The target is a MaoC family dehydratase from the salt-loving archaea Haloarculaceae, possibly just one domain of the protein.

Target sequence: MESTGLDDNRINVGDRVTFSKTVSERDVKRFATASGDTNRLHLDEEYASQTRFGRRIVHGTLVCGLISAALARLPGVTIYLSQDLSFLKPAEVDDRLTAVCEVATDLGRNKYQLTTDVLDEDGDRLIEGQAAVLIDETPESGRVMVETLADS

The binder is a nanobody, with three variable loops (CDR1 to CDR3) on a framework. Numbering is sequential along each chain and follows no antibody scheme.

Starting design: QVQLVESGGGLVQAGGSLRLSCAASGNISDIGLWGWYRQTPGSQRELVATIFRSKYKDAGNTNYVDSVKGRFTISGDNAKNTVYLQMSSLKPEDTAVYYCNLINVYDGDPYDDEYWGQGTQVTVSS

Here is the predicted structure of the unmutated complex.
């Protein structure tokens, strides 16, 4: 039994979206430049080796970016309204991390609450949290104007 | 492309146990998510349990819907590309078709592939 495009565009409790990325040294350097967070803990291996972590660690906020990427995969235009989260375990440079977001509550008016976890390759949780989003309809394009407008 | 085949369903008296299995074949990613869903006629599928799948470790992050916590256990076996749902203390309200779900997750790629099994009936008599 195949779903229609309307059913496939619907967001239901229990729906999941994911995004996985190996966070490279290049990513960390680019994020440091973009964000202004140039703390040596993230950039200087010798310095980091002398800290409690023993190694460079990825910016916590860079890791959170994977949640945003996963949420953007919800059907429609995802507008990020709020985020609560806790950092449970640091990520090291070159770790592969996976954001897993699950729709927990339909808040009405195209708003949803999701659980937002970030896991390492072993499935250990680095971040736990919850987000609220608003989902707007996808903007129409020229190629869509002819047929899809008649259906909306 | 991935195929999922569920087994282990059947008729059981309340208080009994069943173990569902779901074997995957085809191109299985290194990282993914297993899920068990259930559905009764006229209702939407309900998420029952999930487990993070990693080729590097069989144990993973698990989540359960409240109504089954303490009674159901999801687990994986990477060597067999198989996920299990151990169901204990079964109740008549657990009667449903149970579906296996697998999400293949790819590094850096916005596309994930999602696969569903054909379902297996679980019937719990009072």

The site lies mainly on the target's strands, including R16 to T22 and R96 to E102, bordered by helical R73 and the acidic loop around E121 and D122. Every structure here, and every gain, loss or tie, comes from computation and not from measurement. Each round alters the working design, meaning the best one so far.

## Round 1: S54T

Is S54T deleterious to binding the target?

Result: No, it is predicted to be neutral, and serine stays.

In CDR2, serine and threonine both hydrogen bond to the backbone of target E121. Threonine also packs against E121, while binder I31 stops doing so. The shared hydroxyl probably explains the tie.

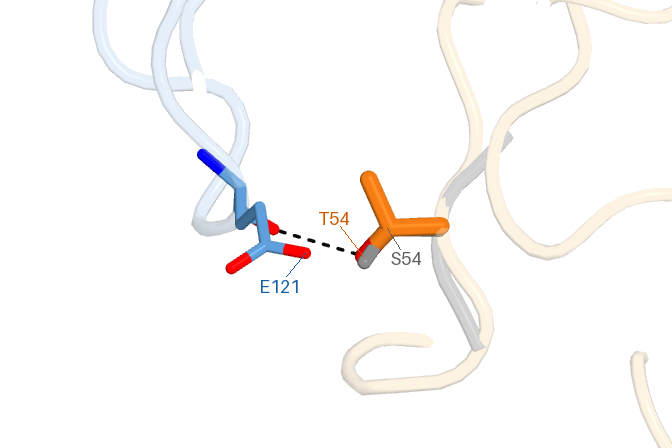
S54T beside target E121, with the old side chain gray, the new one orange and target residues blue. Throughout, dashed lines are the polar contacts of just the one model drawn; a bond that most other predictions lack is treated as absent in the text.

## Round 2: D107Y

How would you characterise the impact of D107Y on the bound state?

Result: The modelled complex is greatly destabilised, so the change is dropped.

D107, in CDR3, hydrogen bonds to both the side chain and backbone of target T22 and rests against K21 and R96. A small acid suits these basic neighbours. The bulky, uncharged tyrosine yields no reliable placement of the binder.

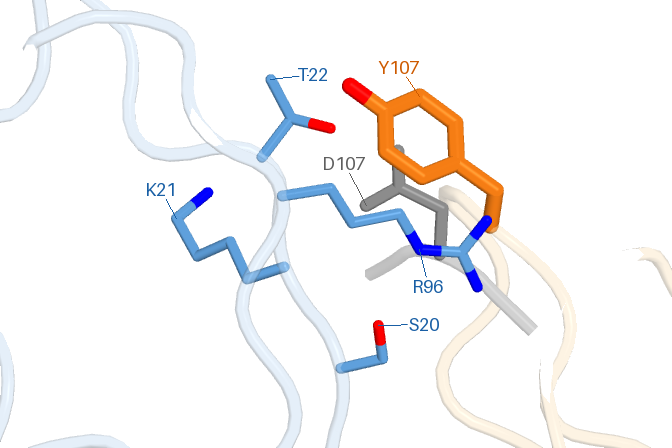
D107Y overlaid on the earlier pose, with target S20, K21, T22 and R96.

## Round 3: D107R

Should D107R be considered a downgrade from the working design?

Result: Yes, a severe predicted downgrade, and aspartate stays.

The binding position is again uncertain. Arginine would bring positive charge close to target K21 and R96, and it cannot replace aspartate as a hydrogen bond acceptor for T22. Both could contribute.

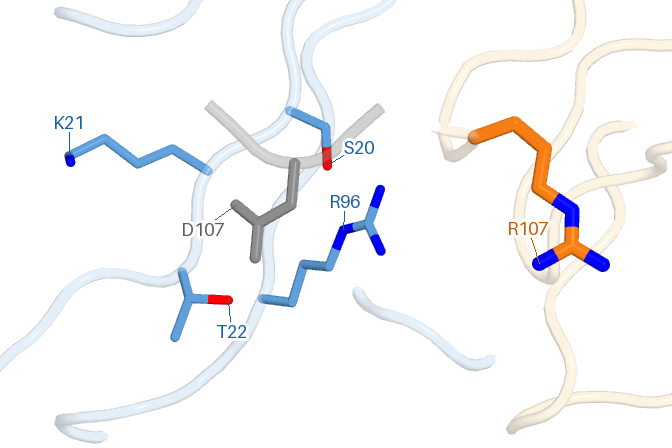
D107R overlaid on the earlier pose, with target S20, K21, T22 and R96.

## Round 4: D112N

Is D112N better, worse or the same for binding the target?

Result: Better, by prediction, and it joins the working design.

In CDR3, D112 has a hydrogen bond to target T18 and a salt bridge with R73. Asparagine gives up the bridge but packs on T18 and bonds to its backbone, helped perhaps by an amide's ability to donate hydrogen bonds. Binder P110 and Y111 now lean on target F19 and R73 respectively, which may repay the loss.

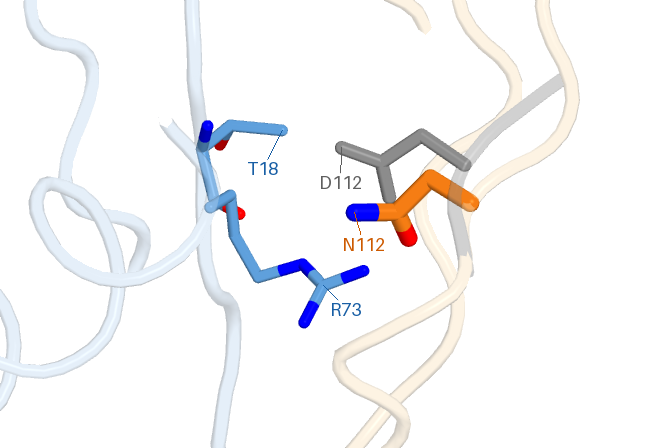
D112N with target T18 and R73.

## Round 5: V105K/Y111S

Does V105K/Y111S harm binding?

Result: Yes, the predicted harm is large, and neither change is kept.

In CDR3, V105 packs against target T18 and S20, with a backbone hydrogen bond to R96, and Y111 lies against R73. The variant has no dependable pose. A long cation near target R96 or the loss of the aromatic ring could be responsible; this pair cannot tell us which.

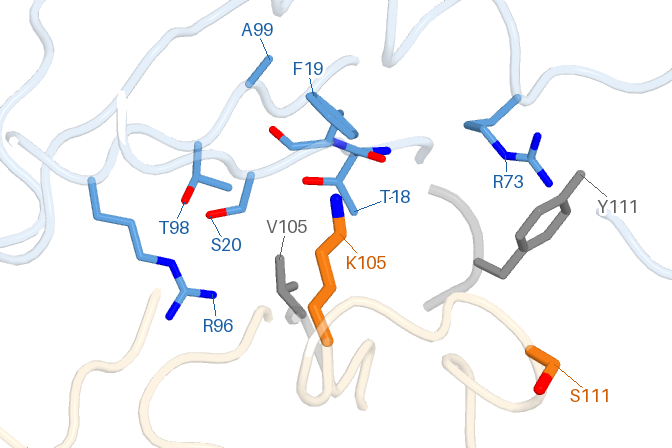
V105K/Y111S overlaid on the earlier pose, with target residues including T18, S20, R73 and R96.

## Round 6: D107T

What does D107T do to the bound state?

Result: It is strongly destabilised in the model, and the change is discarded.

Threonine is small and polar, yet no convincing complex emerges. This suggests that size and polarity alone cannot reproduce aspartate's bonds to target T22 or its fit beside K21 and R96.

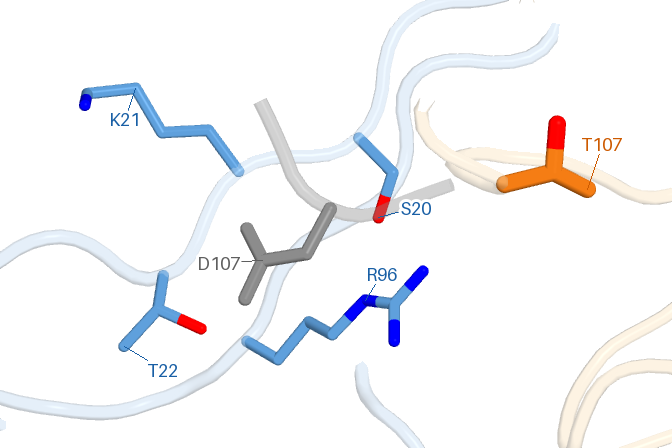
D107T overlaid on the earlier pose, with target S20, K21, T22 and R96.

## Round 7: E114Y

Is E114Y a step down from the working design?

Result: No, a predicted upgrade, and it is carried forward.

E114, late in CDR3, has no lasting contact with the target. Tyrosine packs against target L6 and hydrogen bonds to the backbone of R16. A ring with a polar tip appears to put an idle position to use, although binder S54 loses its bond to target E121.

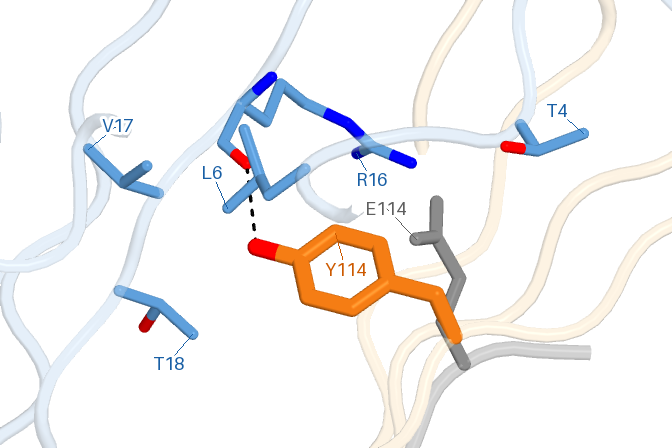
E114Y with target T4, L6, R16, V17 and T18.

## Round 8: N101D/V105H

Does N101D/V105H bind better, worse or the same?

Result: Far worse, as computed, so both changes are dropped.

At the base of CDR3, N101 hydrogen bonds to target R16, while V105 touches T18 and bonds through its backbone to R96. An acid beside arginine looks attractive, but this variant cannot be placed with confidence. Histidine may crowd the strands, though neither change is tested alone.

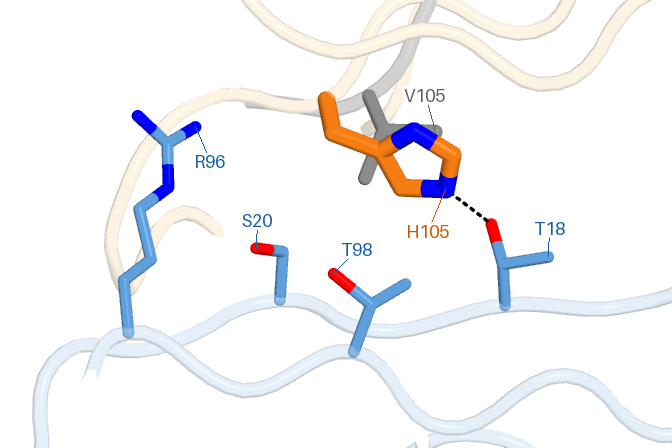
V105H with target T18, S20, R96 and T98.

## Round 9: V105I

Is V105I detrimental to binding?

Result: Yes, it is predicted to weaken binding, and valine stays.

Isoleucine keeps the backbone bond to target R96 and extends its packing from T18 to S20 and T98. Elsewhere, binder L33 shifts from target T18 to R16, and framework Y37 and N61 each lose a contact. Even one extra carbon may nudge the binder out of its preferred seat.

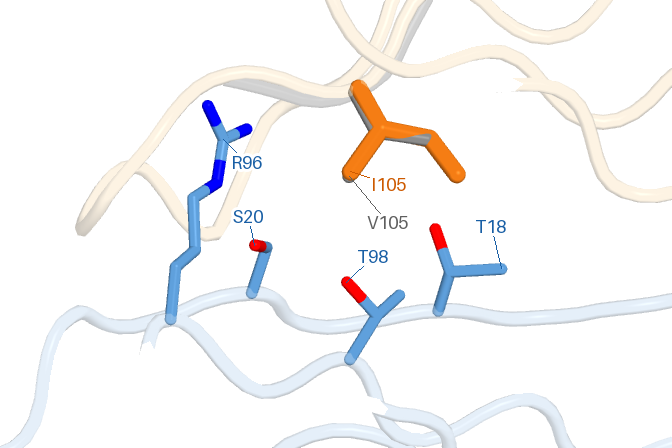
V105I with target T18, S20, R96 and T98.

## Round 10: Y56R/D109E

How does Y56R/D109E affect the bound state?

Result: The modelled complex is stabilised, and both changes enter the working design.

In CDR2, Y56 has no consistent contact by this stage, whereas arginine forms salt bridges with target E121 and D122. Binder S54 also regains its bond to E121. In CDR3, either acid at 109 only grazes target F19 and S20. Charge pairing at the acidic loop is the likelier explanation, but it is not isolated.

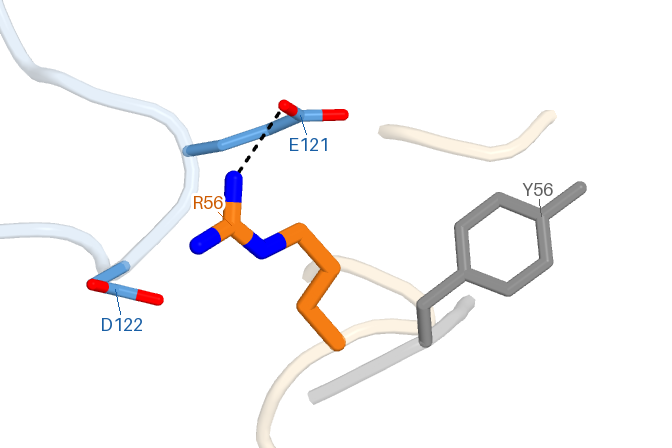
Y56R with target E121 and D122.

## Round 11: D107Y/Y111P

Would you call D107Y/Y111P a downgrade?

Result: Yes, a large one by prediction, and the pair is rejected.

Y107 lies against target S20, K21, R96 and L97 but lacks aspartate's hydrogen bonds to T22. Proline at 111 gives up tyrosine's packing and hydrogen bond with target R73. Either loss could matter, although round 2 shows that D107Y alone can do great damage.

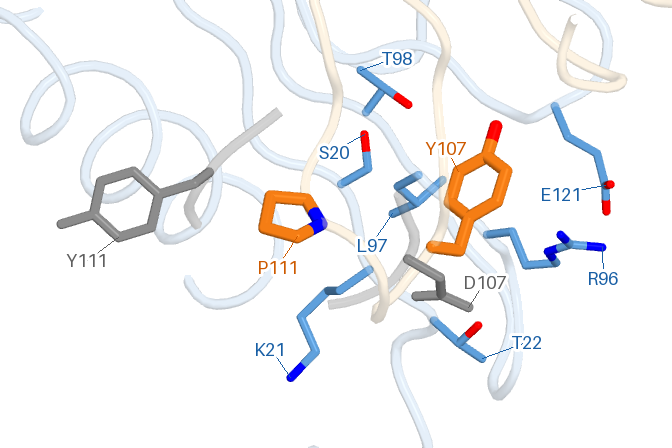
D107Y/Y111P with target residues including S20, K21, T22, R96 and L97.

## Round 12: W34F

Is W34F better than the working design, worse or the same?

Result: About the same in predicted binding, so tryptophan stays.

W34, in CDR1, hydrogen bonds to target R16 through its backbone, while phenylalanine only brushes R16. The tie suggests that neither this bond nor the larger ring is essential.

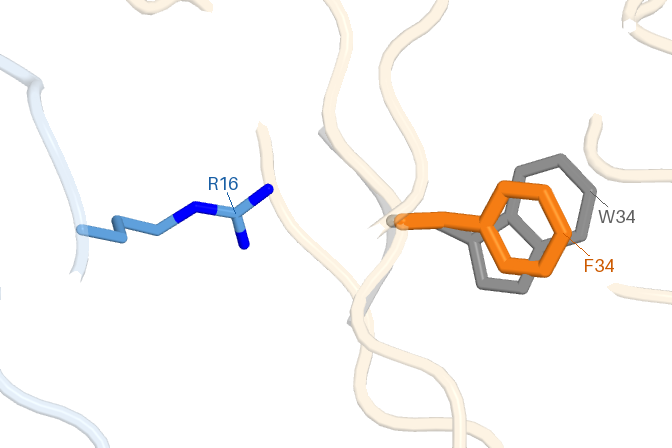
W34F with target R16.

## Round 13: F52T

Is F52T deleterious to binding?

Result: Yes, heavily so in the prediction, and phenylalanine stays.

The F52 ring in CDR2 spans target T98, L119 and G123. Threonine reaches only L119, and binder Y111 also loses its hold on target R73. A broad hydrophobic side chain here seems to steady the wider interface.

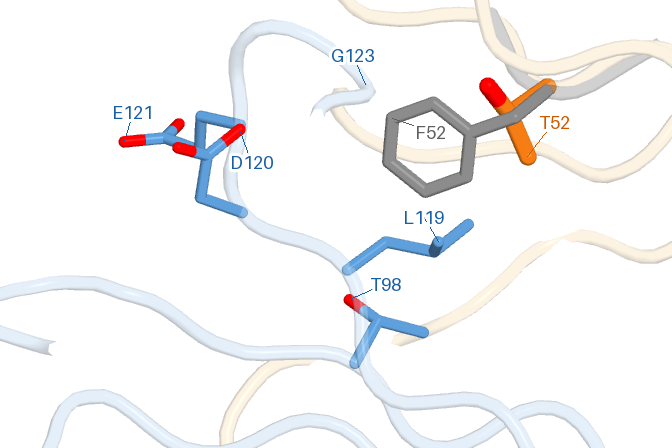
F52T with target residues including T98, L119 and G123.

## Round 14: P110L/Y111K

What impact does P110L/Y111K have on the bound state?

Result: The computed stability is essentially unaltered, and the pair is not adopted.

Leucine keeps proline's packing and backbone bond with target R73 and adds contact with F19. Lysine loses both of tyrosine's interactions with R73. These CDR3 effects may cancel, or both may be small.

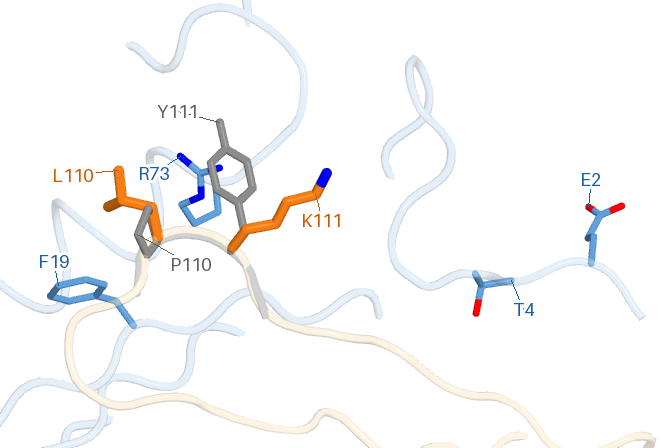
P110L/Y111K with target E2, T4, F19 and R73.

## Round 15: D113P

Should D113P count as a downgrade?

Result: No, it is predicted to be a lateral move, and aspartate stays.

D113, in CDR3, only skims target S3, and proline makes no stable contact. Neighbouring binder N112 loses its contacts with target T18. The contacts do not explain why that costs so little.

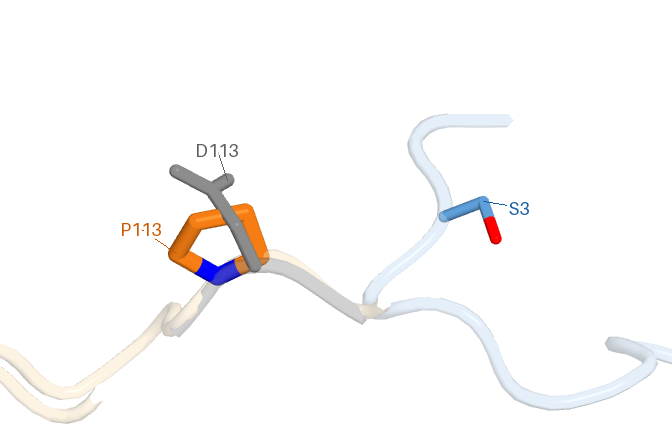
D113P with target S3.

## Round 16: G35L/D107V

Is G35L/D107V better, worse or the same for binding?

Result: Much worse, by prediction, and neither change is retained.

G35, in CDR1, has only a glancing contact with target R16, and leucine adds bulk there. Valine at 107 has no side-chain group that can hydrogen bond to target T22. No trustworthy pose results, which fits the other replacements of D107, but G35L may share the blame.

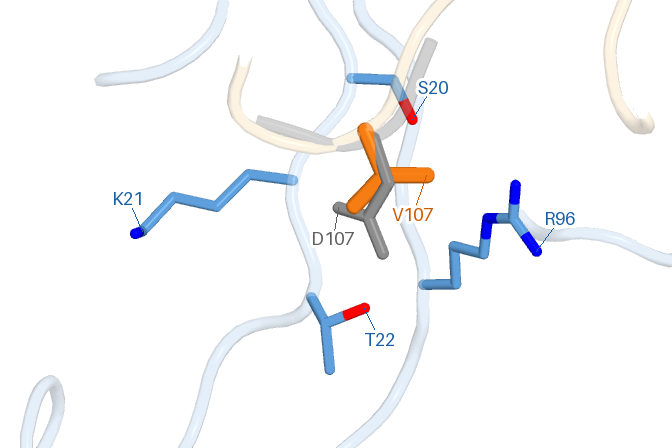
D107V with target S20, K21, T22 and R96.

## Round 17: K57R

Does K57R hurt binding?

Result: No, the expected effect is neutral, and lysine stays.

K57, in CDR2, rests against target D122, while arginine makes no persistent contact. That packing appears dispensable when the positive charge is preserved.

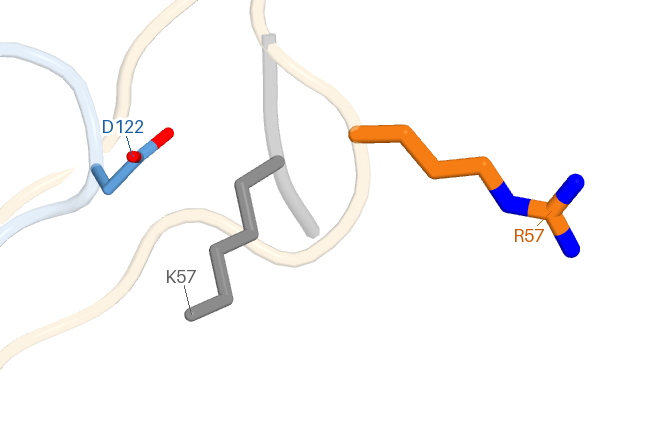
K57R with target D122.

## What this target wants

The best design overall comes from round 10 and carries Y56R/D109E/D112N/E114Y. It is predicted to bind far better than the starting design, with a confidently modelled interface.

Final design: QVQLVESGGGLVQAGGSLRLSCAASGNISDIGLWGWYRQTPGSQRELVATIFRSKRKDAGNTNYVDSVKGRFTISGDNAKNTVYLQMSSLKPEDTAVYYCNLINVYDGEPYNDYYWGQGTQVTVSS

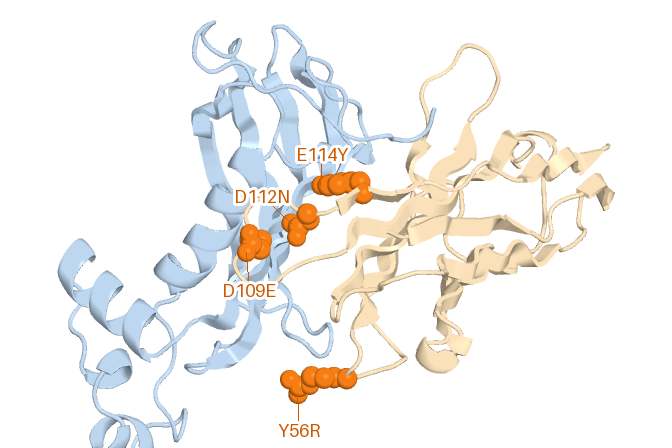
The final complex, with the target pale blue, the binder pale orange and side chains that differ from the start as orange spheres.

The predictions favor two anchors on the binder: aspartate at 107, bonded to target T22 between K21 and R96, and a broad hydrophobic ring at 52, covering target T98, L119 and G123. Position 105 does best with compact valine against the target's strands.

Around these, they favor neutral asparagine at 112 near target T18, and tyrosine at 114, which in the final model bonds to the R16 backbone and packs on T4 and G5. Arginine at 56 complements target E121 and D122, though its gain comes paired with D109E. Binder positions 34, 54, 57 and 113 tolerate the changes tried, as do 110 and 111 in the P110L/Y111K pair.

The predictions argue against replacing D107, shrinking F52 or enlarging V105. They also warn against judging a change by one contact: D112N improves while losing a salt bridge, and V105I declines while touching more of the target.